# Engineering an antibody against a WYL domain-containing protein

The target is a WYL domain-containing protein (residues named without a prefix): MPSVTFEAFRQAIVSKKQIVCTYHGLIREVCPHTLGYNQAGGEQALVFQFAGQSSKGLPPGGEWRCLDLSQVNSVSARDGQWHTAPNHSLPQTCVARVTAEVSH

The starting antibody Fv (heavy chain H: and light chain L:, each numbered sequentially) is: VH: EVQLVESGGGLVQPGGSLRLSCAASGFTFSSSEMHWVRQAPGKGLEWVASIFVSNGRTSYADSVKGRFTISADTSKNTAYLQMNSLRAEDTAVYYCARDEFPTPKGEEVPEAEFKWYWGQGTLVTVSS VL: DIQMTQSPSSLSASVGDRVTITCRASQSISNRLAWYQQKPGKAPKLLIYSASNLDSGVPSRFSGSRSGTDFTLTISSLQPEDFATYYCQQMRSLPLTFGQGTKVEIK

Folding the sequences together gives this model.
């Protein structure tokens, strides 16, 4: 059974909403793009982080992040500007088996 | 070198059972995604089942759901396909396959190549 | 489910011909596509992975390309050993799905 976090991300992808969450103790503001499972069978999401905290810093304009959903908490969804970047090669290296992906 | 060796095929009557094995070497089995794919005589390829070896999550094609069970034994580096309630339409060569895909670490998006590695297949014939 | 529509189902060609086989995915699969060659009585052999990368030991006359959801396998100069059946496979989402195959025959 998918986790509550997985379902929250799925719903945000379908509705094209921003997610605010805590990941590795840091508050993240992200646009989820791809959701599914990694090669180990763990729940995984490709997100575009456009604001919030980052352990290695966040470049101006944001950066792609690969989140292990078992380590995500304090999830809330909200409306807002959609943030993205070219991701032609990145989604296939984060999420091994895709179950949901944001529409264009 | 990645090697996958299937065994356990043979002749079985309808309604019977058979267990296929896929002995694996040359990669980290415990973190792999393993698959079974079949090909009926003169037909194309059909995916049957998958398992994420690390956490045991499984998926099945609708044509076999409820009758077939995929499993893995990390102590033997072996994947299995338990086939129950066999039907004539299950007659096929059964291939074991392994997907090469990186496991992400931390929050960075990995770079990777995507390859399937195939065994040589084992024939299952379901006939009265 | 992601359907892979492969064309043609068969073709006849002479040694030295340029051969093109296509697969169309019913929805985006990014570059998560493989091409296989299969000869009678043998397991499928990987030719191309990630849409355009040659597997080790595959002759350079084979190439793969992608345009959106359209994928192409090209054999630039057909050799006698290339008469076989070719399959594409999407590897993005379960159920994993294959094209129906293209049989390449001697003209």

All structures and binding effects described here come from prediction rather than measurement.

1. The swaps H:R57G and H:D99E rank worse than the starting design. Originally, H:R57 lies against Y37 and hydrogen-bonds to the G41 backbone, while H:D99 forms a salt bridge with R97. Glycine removes a side chain and glutamate lengthens one, but the variant has no reliable pose to show which matters.

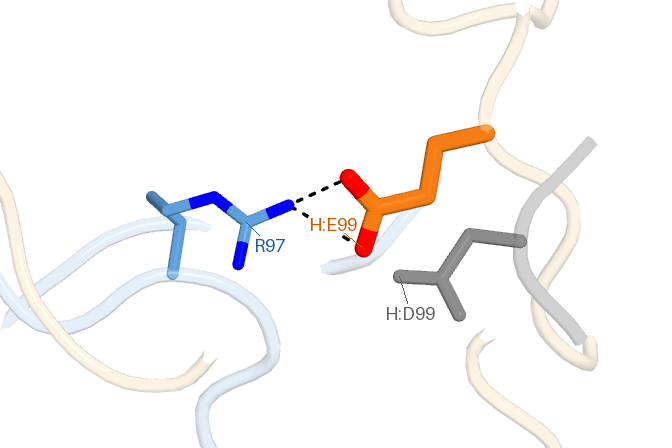
H:D99E beside R97, with the old side chain gray, the new one orange and target residues blue. Here and below, any dashes link polar atoms that lie close in one sampled model; the discussion ignores those that don't recur across predictions.

2. With H:D99E and H:E107D, computed binding goes up. H:E99 keeps the R97 salt bridge, though its backbone bond to Q39 is lost. The shorter H:D107 still pairs with R28 and R65 and bonds to the C66 backbone, and it now also touches Y23. The new lengths may fit these basic patches better. Both swaps carry forward, and the tolerance of H:E99 casts suspicion on H:R57G in design 1.

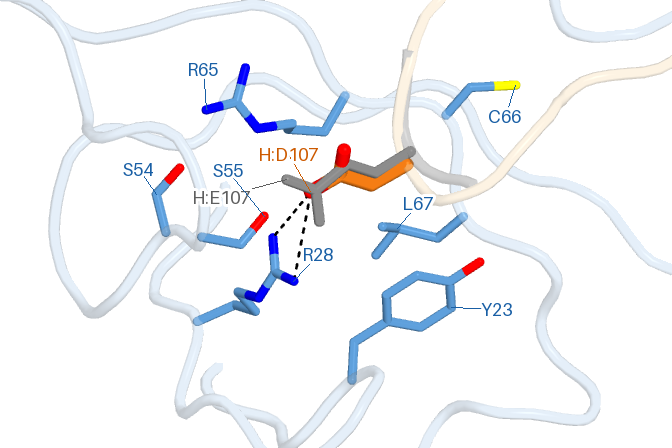
H:E107D among Y23, R28, R65 and C66.

3. Combining H:S31T with L:R32F ranks far worse than the best design so far. H:S31 only grazes Q39, whereas L:R32 hydrogen-bonds to the A96 backbone despite the like charge of nearby R97. Phenylalanine cannot make that bond, a plausible cost, although the variant cannot be placed confidently.

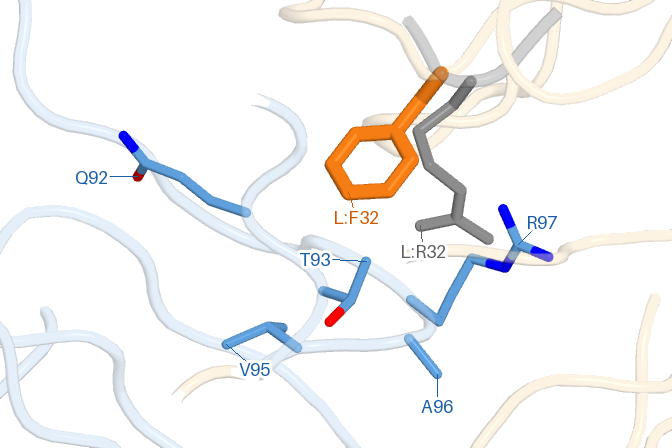
L:R32F near T93, V95, A96 and R97.

4. The calculation strongly disfavors H:F52K with H:P102N. The H:F52 ring rests against Y37, the Q39–G41 stretch and R97, and H:P102 touches T93. No dependable pose emerges, but lysine would trade a broad nonpolar surface for a positive charge near R97, and asparagine may loosen CDR-H3.

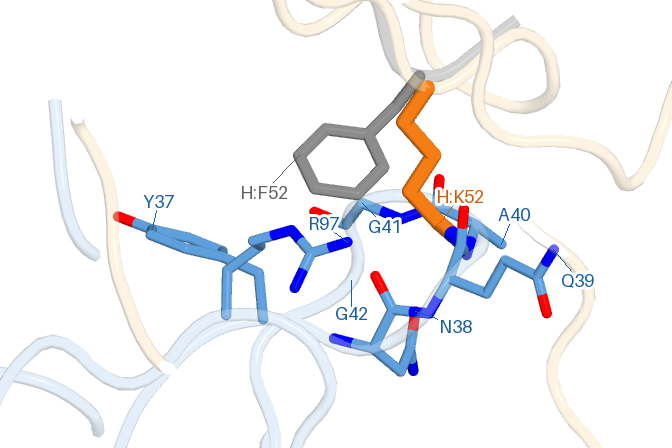
H:F52K laid onto the earlier pose, near Y37, Q39 and R97.

5. H:F52L and L:L94W are predicted to weaken binding greatly. Both original residues contact R97. Leucine preserves hydrophobicity at H:52 but lacks the flat ring, while tryptophan may crowd R97. With the variant's placement uncertain, these remain inferences.

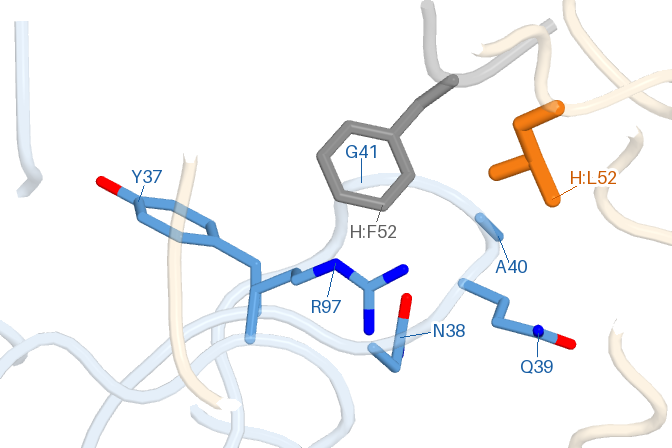
H:F52L beside Y37, Q39, A40, G41 and R97.

6. After H:S32G and H:S54L, computed binding goes down. Each new residue behaves like its predecessor: H:G32 skims Q39 and H:L54 contacts A40. Elsewhere, the light chain gains some packing but loses the hydrogen bond from L:S93 to V98. These contacts do not clearly explain the decline.

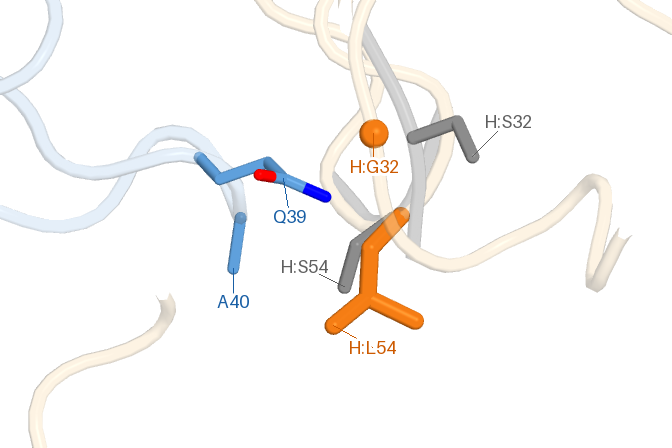
H:S54L and H:S32G with Q39 and A40.

7. The design with H:E100Y and H:P110N ranks about the same and is not kept. Tyrosine finds no lasting partner, and asparagine gives up proline's packing and backbone bond with T93. The pose shifts, letting H:R57 form a salt bridge with E43 and bond to G41, which may offset the losses.

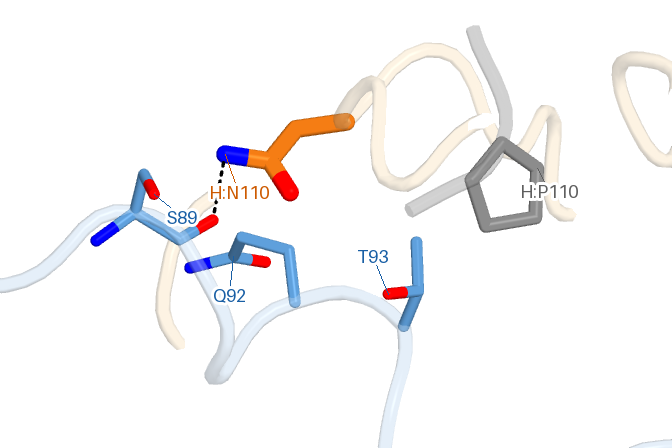
H:P110N near S89, Q92 and T93, with the old binder laid onto the new pose.

8. H:F101Y with L:R92Y ranks worse. H:F101 nestles against Q39 and the T93–A96 stretch; tyrosine exchanges much of that packing for hydrogen bonds to the target backbone, which may not repay the cost of taking its hydroxyl out of water. L:Y92 keeps the V98 contacts but replaces the E101 salt bridge with a hydrogen bond. Either swap could contribute.

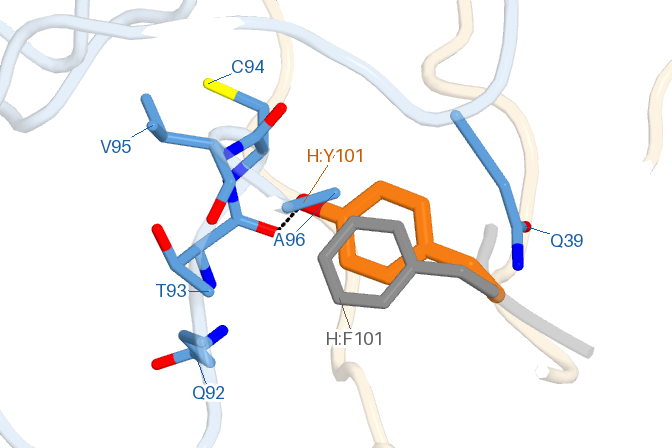
H:F101Y against Q39 and the Q92–A96 stretch.

9. Computed binding falls sharply with H:F52Q and L:N31L. Glutamine replaces the ring lying against Y37 and R97, and leucine replaces an amide touching Q92. No trustworthy pose results. Charged, aliphatic and polar replacements of H:F52 have now all fared badly, suggesting that the ring matters, though each came with another swap.

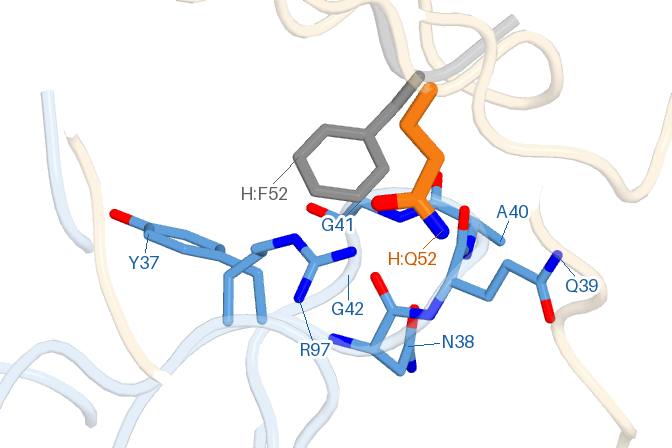
H:F52Q laid onto the earlier pose, beside Y37–G42 and R97.

10. H:G106M and L:R92S together rank far worse. Methionine touches H24 but loses glycine's backbone bond to Y23, and neighboring H:D107 lets go of Y23 and C66, perhaps because the loop needs glycine's flexibility. L:S92 retains the backbone bond to V98 but loses both the packing there and the E101 salt bridge.

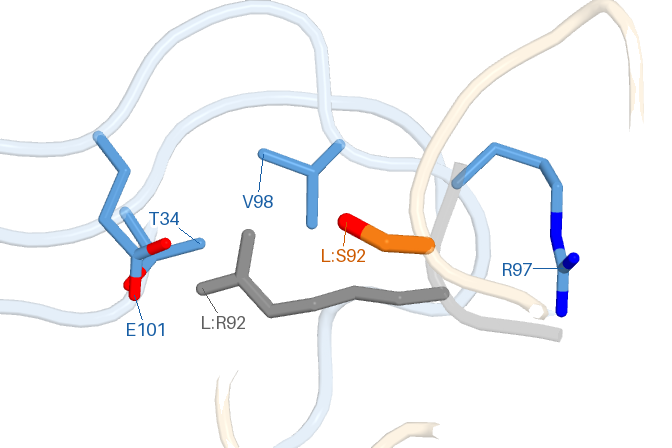
L:R92S near T34, R97, V98 and E101.

11. H:E111I with L:R92Y is predicted to strengthen binding greatly. Where glutamate merely brushes T93, isoleucine settles against P91 and Q92, a surface that appears to suit a nonpolar side chain. L:Y92 holds V98 and both packs against and hydrogen-bonds to E101. H:V109 also gains L46 and C66. Since L:R92Y appears in design 8 too, H:E111I may drive the gain, but no design isolates it. Both swaps join the best design so far.

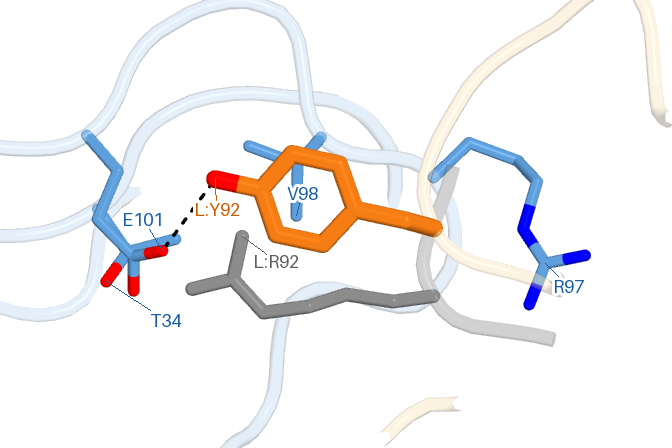
L:R92Y near T34, R97, V98 and E101.

12. The pair H:T103E and H:A112Q is strongly disfavored by the calculation. Glutamate loses threonine's hydrogen bond to Q39 and finds no substitute. Glutamine keeps alanine's backbone bond to P91 and adds contacts with T93, but H:I111 slips off Q92. The losses apparently outweigh the additions.

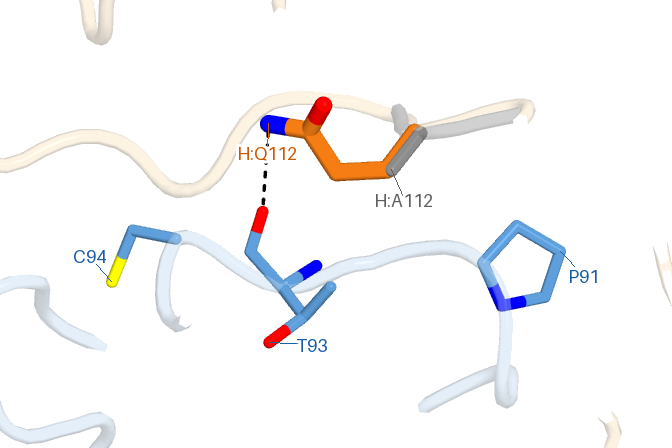
H:A112Q beside P91, T93 and C94.

13. With H:S31K and L:S93G, computed binding goes down steeply. In the best design so far, the H:S31 backbone bonds to Q39; lysine makes no stable contact. Both serine and glycine at L:93 only skim the target, so any cost there may come from a more flexible CDR-L3. H:I111 again loses Q92.

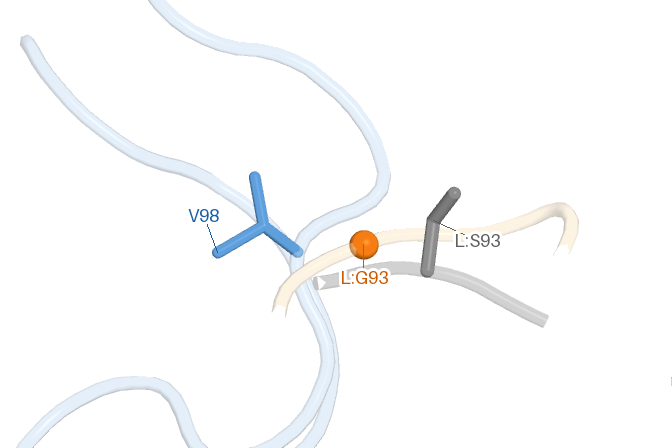
L:S93G next to V98.

14. The design carrying H:V109S and L:L94H ranks far worse. Valine sits among L46, W64, R65, C66, Q92 and T93, whereas serine offers only a hydrogen bond to the T93 backbone. Histidine preserves leucine's contact with R97, so uncovering the partly hydrophobic patch under H:V109 is the likelier cause.

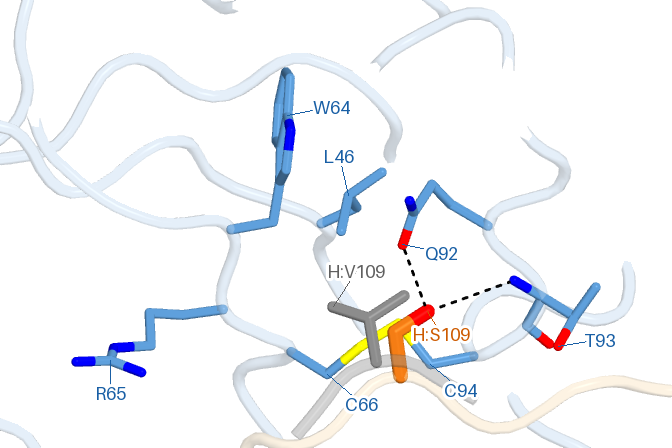
H:V109S among L46, W64, R65, C66 and T93.

15. H:A112Q with L:S93G is predicted to weaken binding substantially. The pose shifts, H:112 loses its backbone bond to P91, and H:F101 withdraws from C94 and V95, while L:93 stays peripheral. Each swap also appears in an earlier disfavored design, so both are suspect.

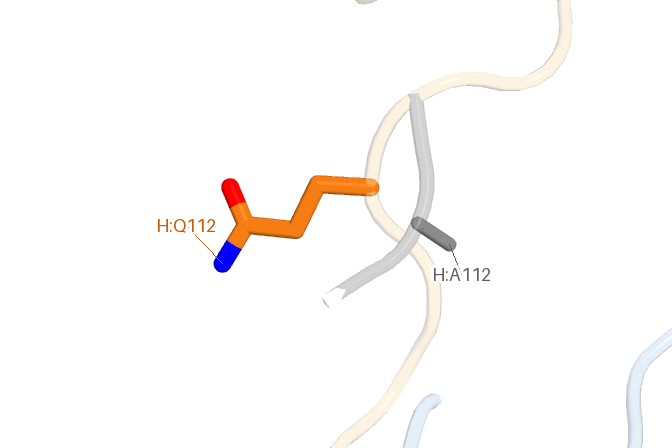
H:A112Q with the old binder laid onto the new pose and no target residue close enough to draw.

16. H:V53P and H:P102E rank far worse. H:V53 has no persistent target contact, H:P102 only grazes Q39, and the variant's pose is unresolved, so contacts offer no explanation. Adding one proline and removing another may distort CDR-H2 and CDR-H3.

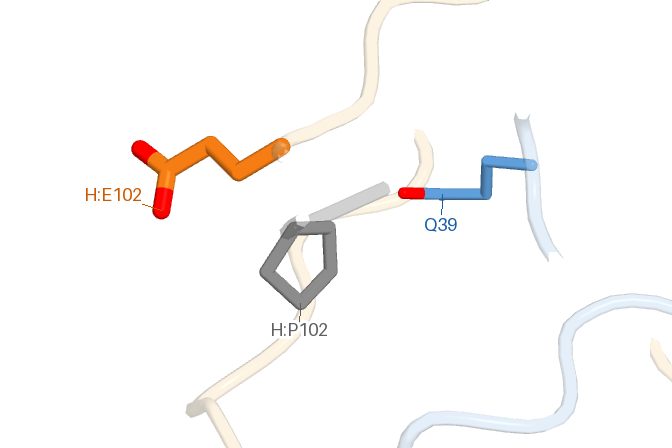
H:P102E near Q39.

17. L:N31I and L:R32V bring a large drop in computed binding. Beforehand, L:N31 touches L90, and L:R32 hydrogen-bonds to T93 and the backbones of V95 and A96. Although the variant lacks a reliable pose, valine, like phenylalanine in design 3, cannot supply these bonds, which may explain both results.

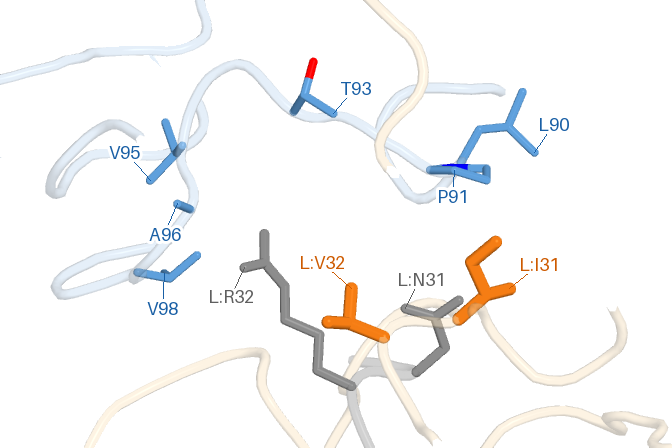
L:R32V and L:N31I near L90, T93, V95 and A96.

The best design overall is design 11, carrying H:D99E, H:E107D, H:E111I and L:R92Y. It ranks far better than the start, and its interface is predicted with moderate confidence. Its sequence is: VH: EVQLVESGGGLVQPGGSLRLSCAASGFTFSSSEMHWVRQAPGKGLEWVASIFVSNGRTSYADSVKGRFTISADTSKNTAYLQMNSLRAEDTAVYYCAREEFPTPKGDEVPIAEFKWYWGQGTLVTVSS VL: DIQMTQSPSSLSASVGDRVTITCRASQSISNRLAWYQQKPGKAPKLLIYSASNLDSGVPSRFSGSRSGTDFTLTISSLQPEDFATYYCQQMYSLPLTFGQGTKVEIK

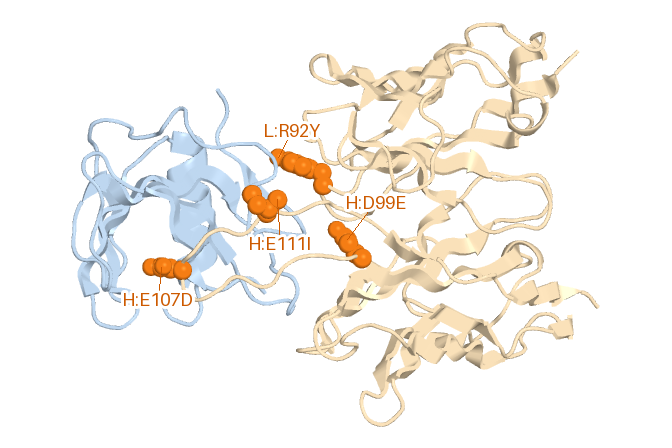
The final complex, with the target pale blue, the binder pale orange and side chains that differ from the start as orange spheres.

Against this target, the predictions favor acids facing its basic residues: H:E33 and H:E99 at R97, H:D107 at R28 and R65, and H:E108 at K56. They also favor nonpolar packing, with phenylalanine at H:52 against Y37–G41 and at H:101 against T93–A96, valine at H:109 over L46 and W64, and isoleucine at H:111 against P91 and Q92. Hydrogen-bonding side chains complete the interface: H:T103 for Q39, L:R32 for the T93–A96 loop, and L:Y92, which also covers V98, for E101.

The predictions disfavor designs that shrink H:57, H:109 or L:92, remove the H:52 ring, add polarity at H:101 or make L:32 nonpolar. Adding or removing loop glycines and prolines, or enlarging H:A112, also looks risky. Because the swaps come in pairs, each single-position preference remains an inference.